# Nanobody design against ribosomal protein L7ae

The target is 50S ribosomal protein L7ae from Oscillospiraceae: MMSYSKCAVKIMDKVYKALGLAKRAGKVKSGEKNCKDAIISGMAYLVILAEDISKNTHKNITDSCKYYNVEYVTFGNMLNLGHAIGNDFNACVAVCDEGLAGLVKKNLLQI

The starting nanobody, numbered sequentially along its chain, is: QVQLVESGGGLVQPGRSLRLSCAASGYDIEYYLMAWYRQAPGKQRELVASIFFNFEAVYADSVKGRFTISRDNGKNTVYLQMNSLKPEDTAVYYCNVVFSDYWGQGTQVTVSS

Computed backbone of the complex, before any changes:
């Protein structure tokens, strides 16, 4: 598991807040099946995978992202991803709006 | 367990090129944001370039058009191709797993006329 720096925690919080905004706008699909469906159908612009998910789930989702040319990144953990979108835990989140995916990416890239 | 090892630095004349490499172990870089930073003497560490998956790279304004970040997921390695080098590019260059405390030891690039 990746060791996050103190400075990164504040910036990670901005990523989680952007995901929460996307959820409130109705532009998030969550969970392995829903994320995969969004990837296949062309709805997903960015997929976030928790670092602490199973290898099987990680491979299943990232293989779909690669095949359908959807951007993806491993970020955070299931607890924090879940909380960001109003769930207890979540293995993955698909952002289904280009502008909101752009906002999430800007915070990930710290620009 | 996680290690990042930079290489490829050196002393070069202005206008020349260098290619930096960052070999990673303990992590699959394919799944993470990777970046190059640099720190000149007496200055704060600054972002040079970052690569978001295979689709998008971001560059500091001072290096746009001259530097190219890339990666080879099969070799678990990130590269920085530095063309048209200037004395202002003189710094220790570090690679980093973005958001992490994982940094390489750095490689010195010196551009001297």
């Amino acid at each position: 598991m990746m060791s996050y720096s103190k400075c990164a925690v504040k910036i990670m919080d901005k990523v989680y807040k952007a995901l929460g905004l996307a959820k409130r706008a109705g532009k998030v699909k969550s969970g392995e099946k829903n994320c995969k469906d969004a990837i296949i159908s062309g709805m997903a612009y960015l997929v976030i995978l928790a670092e602490d998910i199973s290898k099987n789930t990680h491979k299943n989702i990232t293989d779909s992202c690669k095949y359908y040319n959807v951007e993806y990144v491993t970020f955070g953990n299931m607890l924090n991803l879940g909380h960001a979108i109003g769930n207890d835990f979540n293995a993955c989140v698909a952002v289904c709006d280009e502008g909101l995916a752009g906002l999430v990416k800007k915070n990930l890239l710290q620009i | 367990q996680v290690q990042l090892v930079e290489s490829g630095g050196g002393l070069v004349q202005p206008g020349r090129s260098l290619r930096l490499s960052c070999a990673a172990s303990g992590y699959d870089i394919e799944y993470y944001l990777m970046a190059w930073y640099r720190q000149a003497p007496g200055k704060q560490r600054e972002l040079v370039a970052s690569i978001f998956f295979n689709f998008e790279a971001v560059y500091a304004d001072s290096v746009k058009g001259r530097f190219t970040i890339s990666r080879d997921n099969g070799k678990n390695t990130v590269y920085l191709q530095m063309n048209s080098l200037k004395p202002e590019d003189t710094a220790v260059y570090y690679c980093n797993v973005v958001f992490s405390d994982y940094w390489g030891q750095g490689t010195q690039v010196t551009v001297s006329s």

All structures and effects described here come from computed predictions of the interface rather than from measurement.

## Phe99Leu, Asp101Glu, Tyr102Leu

In the starting design, the initial baseline, CDR3's Phe99 sits among target Tyr4, Ala8, Ile11, Met12, Phe75 and Leu108, while Asp101 and Tyr102 hydrogen-bond to the backbone of target Ser3. The mutant ranks worse. Its placement is uncertain, but leucine may underfill Phe99's hydrophobic pocket.

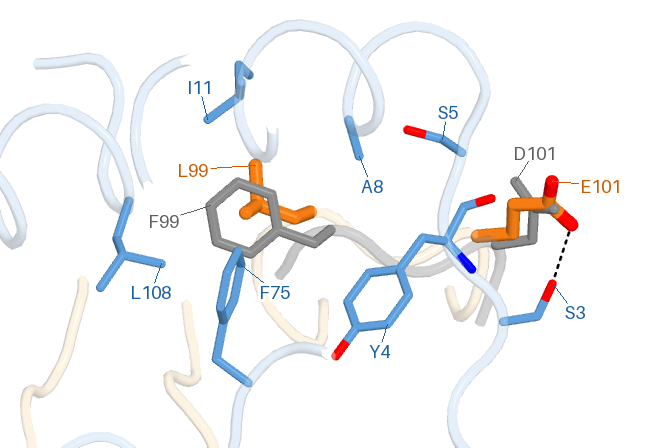
Phe99Leu and Asp101Glu near target Ser3, Tyr4 and Phe75, with old side chains gray, new ones orange and target residues blue. These views use one predicted model apiece and draw its polar contacts as dashes; a bond that most other predictions lack is treated as absent in the text.

## Phe52Ile, Phe53Gln, Asp101Glu

In CDR2, Phe52 covers target Leu46, Glu71, Val73, Lys105 and Leu108, and Phe53 lies against Glu71 and Tyr72. Asp101 touches target Ser3 and Ser5. Predicted affinity is essentially unchanged, and the baseline stays. Ile52 meets target Leu109, Gln53 meets Tyr72 and Val73, and Glu101 makes little contact. Both rings appear dispensable.

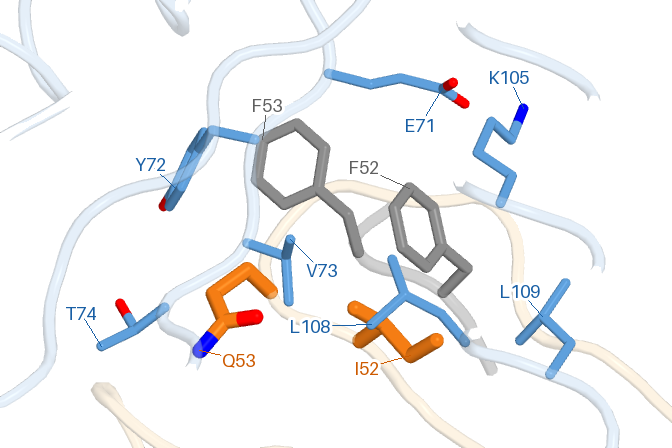
Phe52Ile and Phe53Gln beside target Glu71, Tyr72, Val73 and Leu109.

## Tyr31Phe, Leu33Tyr, Ser100Asn

In CDR1, Tyr31 rests on target His58, Thr62 and Tyr72, and Leu33 on Leu108. CDR3's Ser100 touches target Met2. Predicted affinity falls sharply. No reliable arrangement emerges, though tyrosine may be too bulky at position 33.

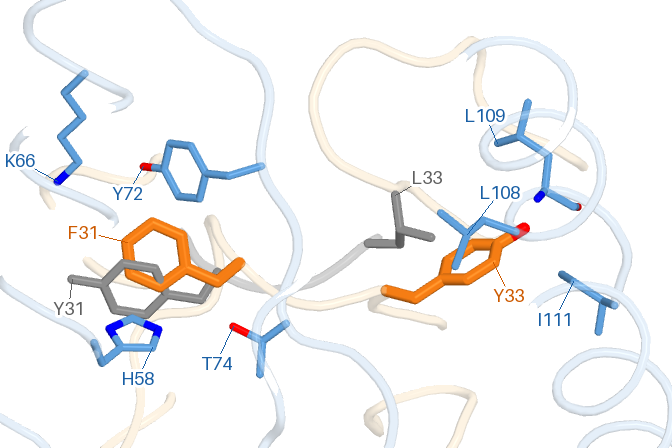
Tyr31Phe and Leu33Tyr with target His58, Tyr72 and Leu108.

## Tyr32Gln, Phe55Met

Tyr32 in CDR1 lies against target Met2 and Thr74 and hydrogen-bonds to Glu51, while Phe55 in CDR2 touches Glu71. The mutant ranks far worse. The model cannot place it confidently, and losing either ring could be responsible.

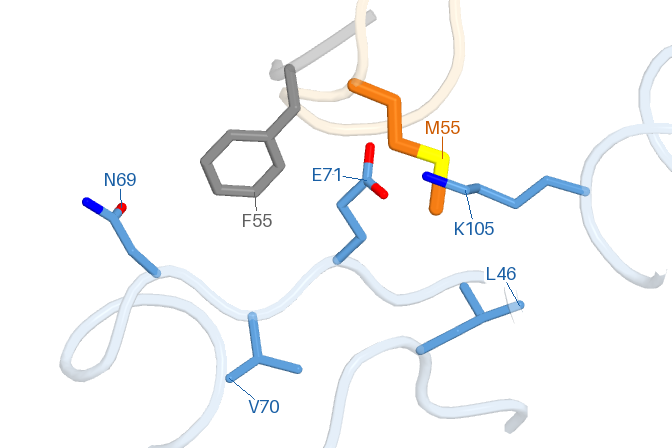
Phe55Met near target Val70 and Glu71, with the mutant laid onto the baseline's pose.

## Ser50Ile, Ser100Asn

Ser50 in CDR2 grazes target Leu109, and Ser100 touches Met2. The modelled interface deteriorates greatly. With no dependable pose, crowding by either larger side chain is only a guess.

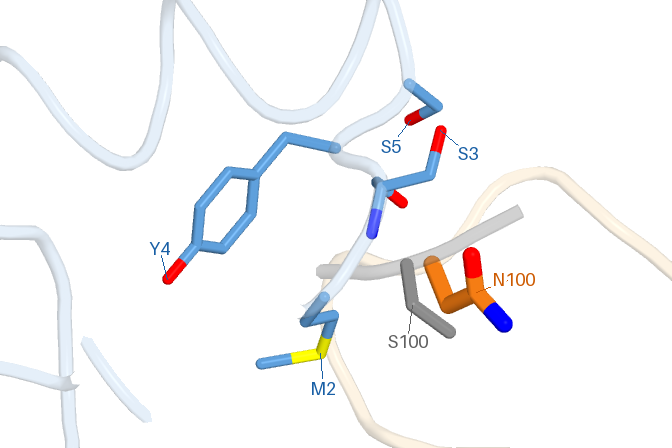
Ser100Asn near target Met2 to Ser5, with the mutant superposed on the baseline's pose.

## Tyr31His, Leu33Tyr, Phe53Trp

Tyr31 and Phe53 both contact target Tyr72, and Leu33 contacts Leu108. Predicted affinity is lower. The binding mode is unresolved, but this is another loss involving Tyr33, consistent with limited room there.

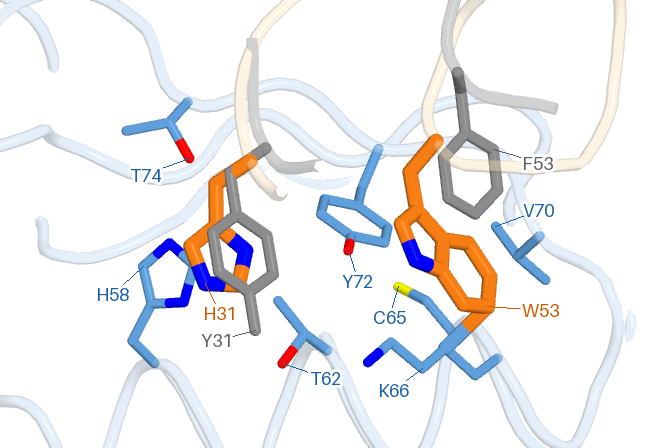
Tyr31His and Phe53Trp around target His58, Thr62 and Tyr72.

## Leu33Val, Glu56Ser, Val58Asn

Leu33 touches target Leu108. In CDR2, Glu56 forms a salt bridge with target Lys105 but sits near the like-charged Glu71, and Val58 lies on Leu109 and Ile111. Predicted affinity rises sharply, making this mutant the baseline.

Val33 retains its contact, Ser56 hydrogen-bonds to target Glu71, and Asn58 bonds to the Leu109 backbone. The binder's Ser50 also gains a bond to that backbone, and framework Tyr37 gains one to target Gln110. Relief of charge repulsion and a better fit to the target's C-terminus probably help, although the mutations cannot be credited separately.

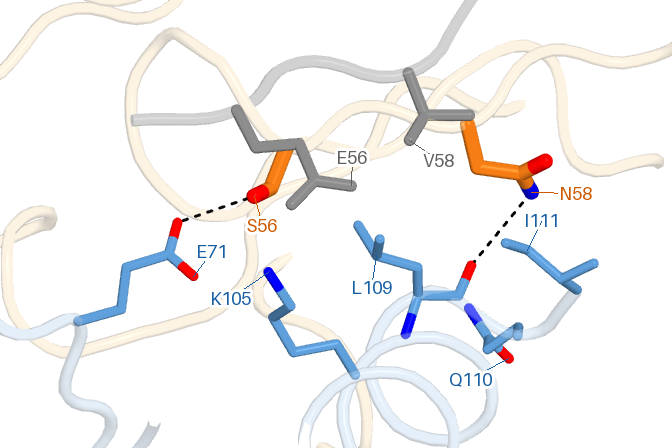
Val58Asn and Glu56Ser with target Glu71, Lys105 and Leu109.

## Tyr32Ser, Ser50Arg, Phe99Leu

Tyr32 bonds to target Glu51, Ser50 bonds to the Leu109 backbone, and Phe99 fills the hydrophobic pocket. Against the new baseline, the mutant ranks far worse. Its position is unreliable, perhaps because several anchors change at once.

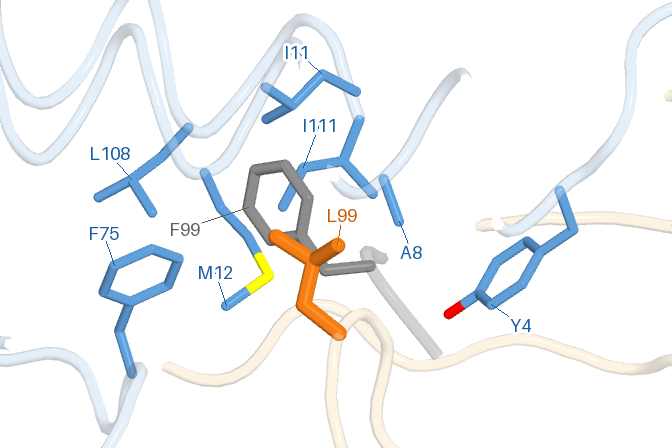
Phe99Leu among target Tyr4, Ile11, Met12 and Phe75.

## Tyr32His, Asn58Ser

Tyr32 contacts target Met2, Glu51 and Thr74, while Asn58 bonds to the Leu109 backbone and touches Ile111. Predicted affinity falls. His32 keeps the bond to target Glu51 but loses Met2, and Ser58 loses the backbone bond. Both replacements may simply be too short.

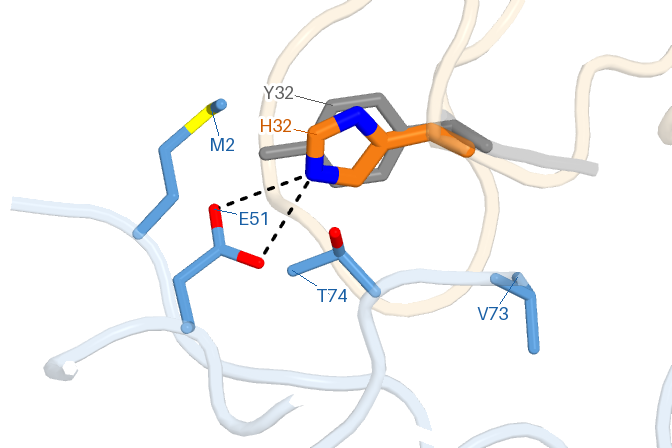
Tyr32His beside target Met2, Glu51 and Thr74.

## Phe52Ser, Ser56Gly, Asp101Arg

Phe52 spans the surface around target Val73, Ser56 bonds to Glu71, and Asp101 bonds to Ser5. The modelled interface deteriorates severely. No trustworthy complex results, though the mutations strip away nonpolar surface and a hydroxyl and reverse a charge, any of which could hurt.

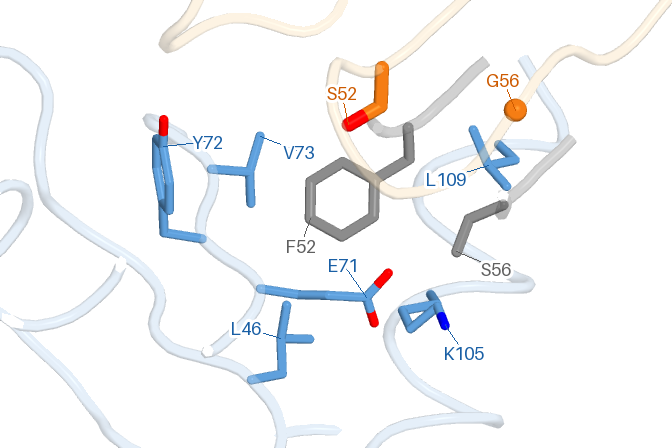
Phe52Ser and Ser56Gly facing target Glu71, Val73 and Lys105.

## Tyr31Asp, Phe52Trp, Tyr102His

Tyr31 rests on target His58, Thr62 and Tyr72, Phe52 on the Val73 patch, and Tyr102 on Met2 and Ser3. Predicted affinity is much lower. Asp31 and Trp52 both gain hydrogen bonds to target Tyr72, but the binder's Glu30 loses its hold on that residue. Asp31 also loses target Thr62, and His102 only skims Ser3. The new bonds apparently cannot repay the lost packing.

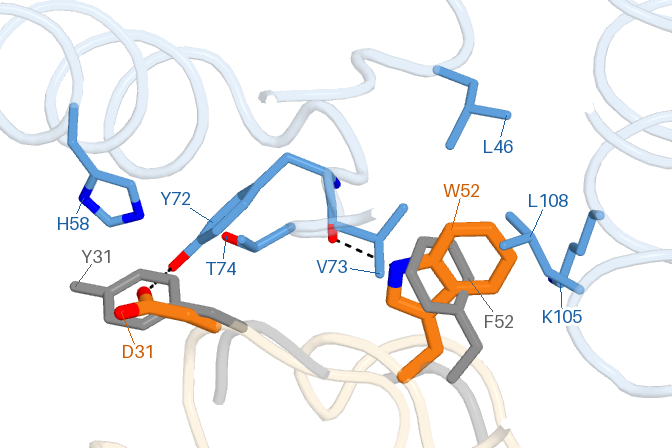
Phe52Trp and Tyr31Asp with target His58, Tyr72, Val73 and Thr74.

## Phe52Leu, Phe53Asn

Both phenylalanines lie against target Glu71 and Tyr72, with Phe52 extending to Leu46, Val73, Lys105 and Leu109. The mutant ranks far better and becomes the baseline.

Leu52 covers a smaller patch at target Glu71, Val73 and Lys105, and Asn53 hydrogen-bonds to Glu71. The binder's Ser56 now bonds to target Lys105 as well. Trimming the rings probably lets polar groups reach these charged residues. The fit seems specific, since isoleucine and glutamine brought no gain in an earlier background.

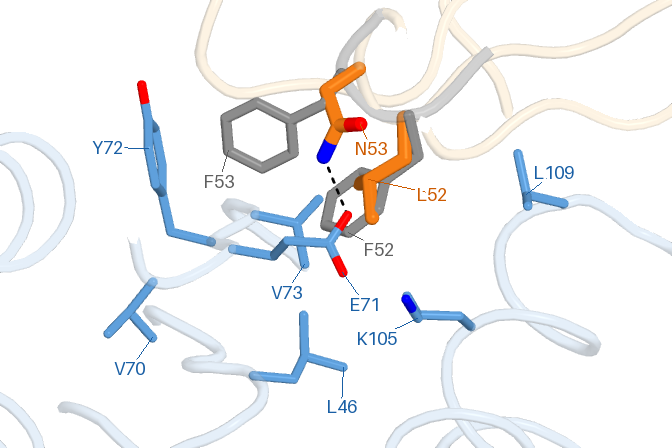
Phe52Leu and Phe53Asn beside target Glu71, Val73 and Lys105.

## Tyr32Asp, Ala57Pro, Ser100Val

Tyr32 bonds to target Glu51, CDR2's Ala57 brushes Leu109, and Ser100 touches Met2. Predicted affinity drops steeply. Val100 keeps its contact, but neither Asp32 nor Pro57 engages the target consistently, and the binder's Tyr31 loses target Thr62 and Tyr72. Aspartate is plausibly repelled by target Glu51, and proline may distort CDR2.

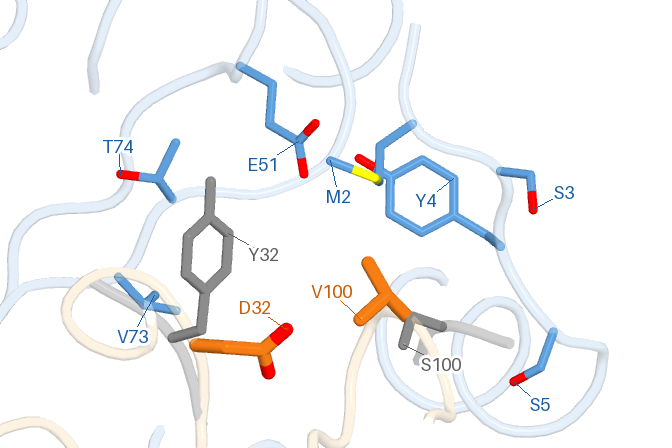
Tyr32Asp and Ser100Val near target Met2, Glu51 and Thr74.

## Asn54Arg, Ala57Ile, Val98Ala

Asn54 in CDR2 has no lasting target contact, Ala57 brushes target Leu109, and Val98 in CDR3 touches Gln110. The modelled interface improves, and all three mutations enter the baseline.

Arg54 also lacks a stable partner, while Ile57 and Ala98 only skim target Leu109 and Ile111, respectively. Elsewhere, the binder's Tyr31 gains a hydrogen bond to target Lys66, and Asn53 settles against Glu71. The mutated residues' own contacts do not explain the gain, which may be indirect.

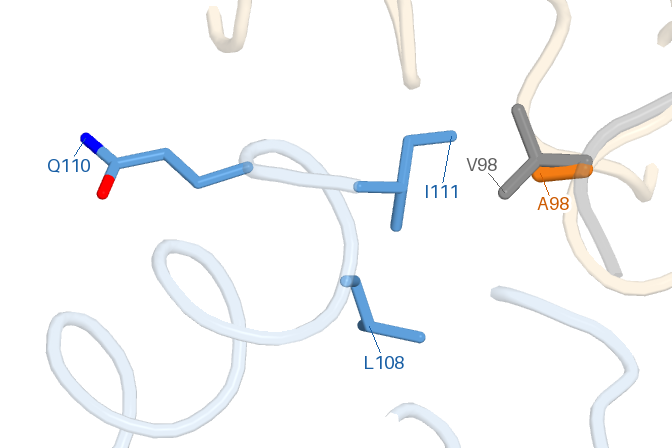
Val98Ala near target Leu108, Gln110 and Ile111.

## Ile51Gln, Asn53Tyr, Ser56Arg

Ile51 in CDR2 grazes target Leu109, Asn53 bonds to Glu71, and Ser56 bonds to both Glu71 and Lys105. The mutant ranks far worse. Gln51 remains peripheral, and Tyr53 loses the bond. Arg56 forms a salt bridge with target Glu71 but approaches the positive Lys105, mirroring the conflict of the original glutamate. Either charge at position 56 seems to meet a repelling neighbor.

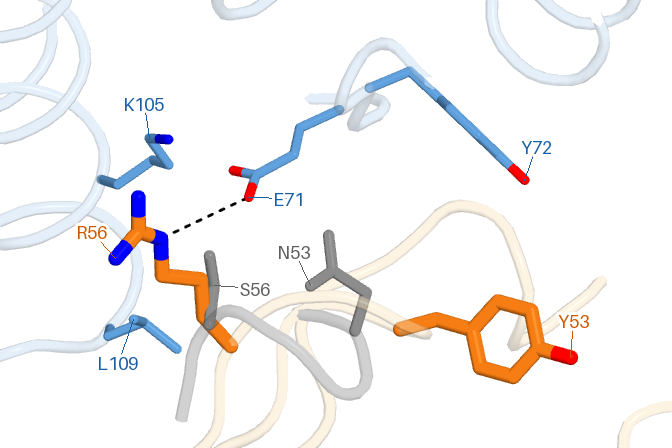
Ser56Arg and Asn53Tyr with target Glu71, Tyr72 and Lys105.

## Ser50Lys, Asn58His, Ser100Gln

Ser50 bonds to the backbone of target Leu109, Asn58 rests on that residue, and Ser100 lightly touches the target's N-terminus. Predicted affinity is far lower. Lys50 bonds to the target's Gln110 backbone instead, and His58 stays on Leu109. Gln100 bonds to target Glu51, while the binder's Tyr32 loses its bond there and its contact with Met2. The longer side chains may displace better interactions.

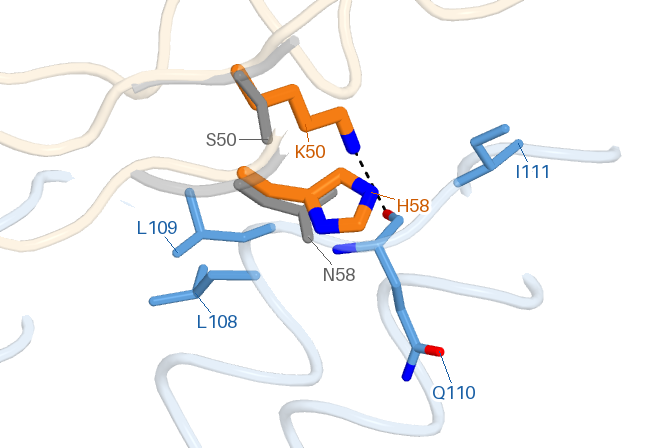
Ser50Lys and Asn58His along target Leu108 to Ile111.

## Tyr31Phe, Ser100Thr

Tyr31 lies on target His58, Thr62 and Tyr72 and bonds to Lys66, while Ser100 skims the target's N-terminus. The mutant ranks about level, so the baseline is retained. Phe31 loses the Lys66 bond but preserves the ring contacts and a backbone bond with target Thr74. Thr100 touches target Met2 and Tyr4. The ring at position 31 probably matters more than its hydroxyl.

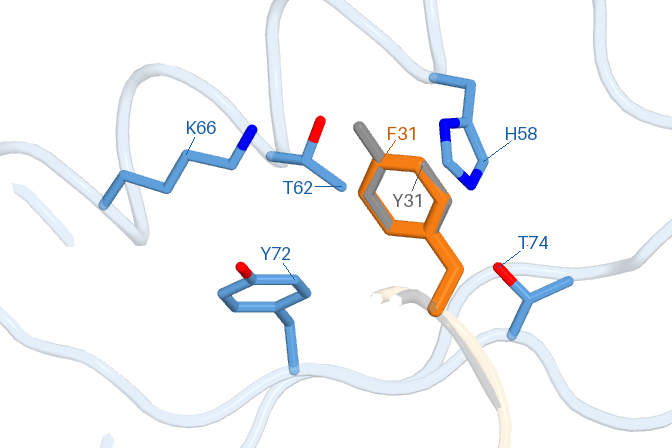
Tyr31Phe among target His58, Thr62, Lys66 and Tyr72.

## Val33Phe, Ser50Ile

Val33 makes light contact around target Val73 and Leu108, and Ser50 bonds to the Leu109 backbone. The modelled interface deteriorates greatly. Phe33 presses on target Val73, Leu108 and Leu109, and Ile50 touches Leu109 and Gln110 without the bond. The binder's Glu30, Tyr31 and Leu52 each lose an interaction, suggesting that the added bulk shifts the nanobody.

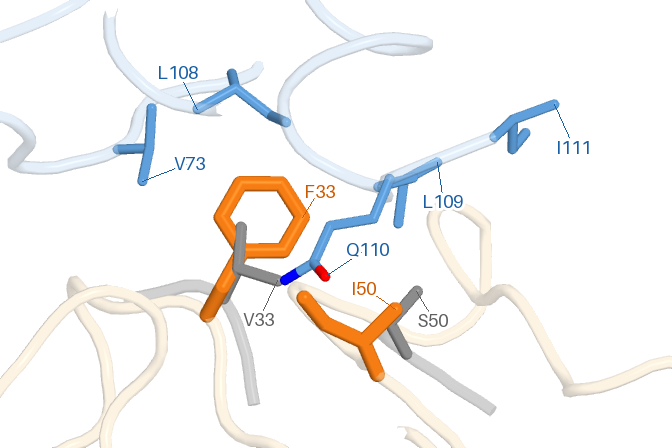
Val33Phe and Ser50Ile against target Val73, Leu108 and Leu109.

## Tyr31Phe, Leu52Phe, Ser56Pro

Tyr31 bonds to target Lys66, Leu52 rests on Val73 and Lys105, and Ser56 bonds to Glu71 and Lys105. Predicted affinity falls sharply. Phe31 keeps its packing and Phe52 spreads to target Leu46 and Leu109, but Pro56 disengages and the binder's Asn53 loses its bond to Glu71. Since Phe31 was tolerated before, disruption of CDR2's polar contacts is the likelier cause.

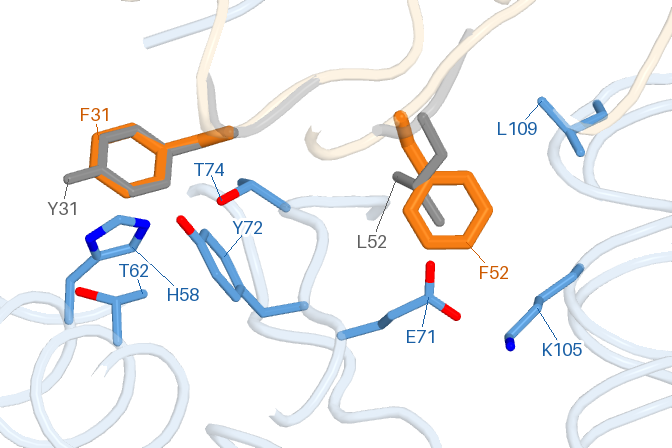
Tyr31Phe and Leu52Phe with target His58, Glu71, Tyr72 and Lys105.

## The resulting design

The best design carries Leu33Val, Phe52Leu, Phe53Asn, Asn54Arg, Glu56Ser, Ala57Ile, Val58Asn and Val98Ala. It ranks far better than the start, and its interface is predicted with confidence.

Its sequence is: QVQLVESGGGLVQPGRSLRLSCAASGYDIEYYVMAWYRQAPGKQRELVASILNRFSINYADSVKGRFTISRDNGKNTVYLQMNSLKPEDTAVYYCNVAFSDYWGQGTQVTVSS

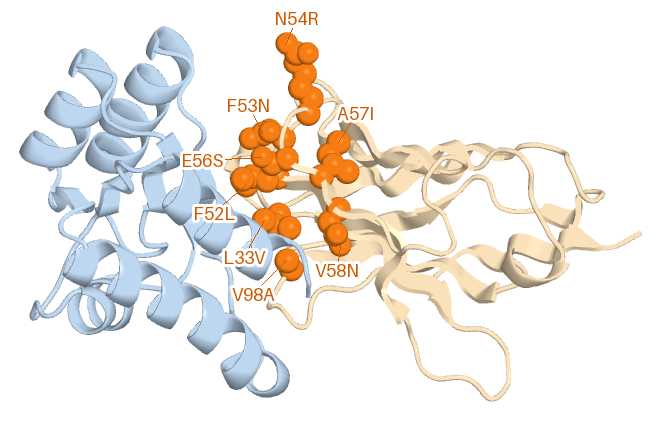
The final complex, with the target pale blue, the binder pale orange and side chains that differ from the start as orange spheres.

## What the target wants from a binder

The predictions favor aromatic anchors in CDR1 and CDR3: Phe99 in the pocket lined by target Tyr4, Ile11, Met12 and Phe75, a ring at position 31 against His58, Thr62 and Tyr72, and Tyr32 between Met2 and Glu51. The binder's Glu30 pairs with target Lys66, while Asp101 and Tyr102 hold the target's N-terminus.

In CDR2 they favor compact, neutral side chains: Leu52 on target Val73, Asn53 and Ser56 bonding to the charged Glu71–Lys105 patch, and Ser50 and Asn58 beside Leu109.

Because mutations were tested in groups, individual preferences remain inferences. The predictions argue against bulk at binder positions 33 and 50, aromatic rings at 52 and 53, charge, glycine or proline at 56, and shrinking Tyr32 or Phe99.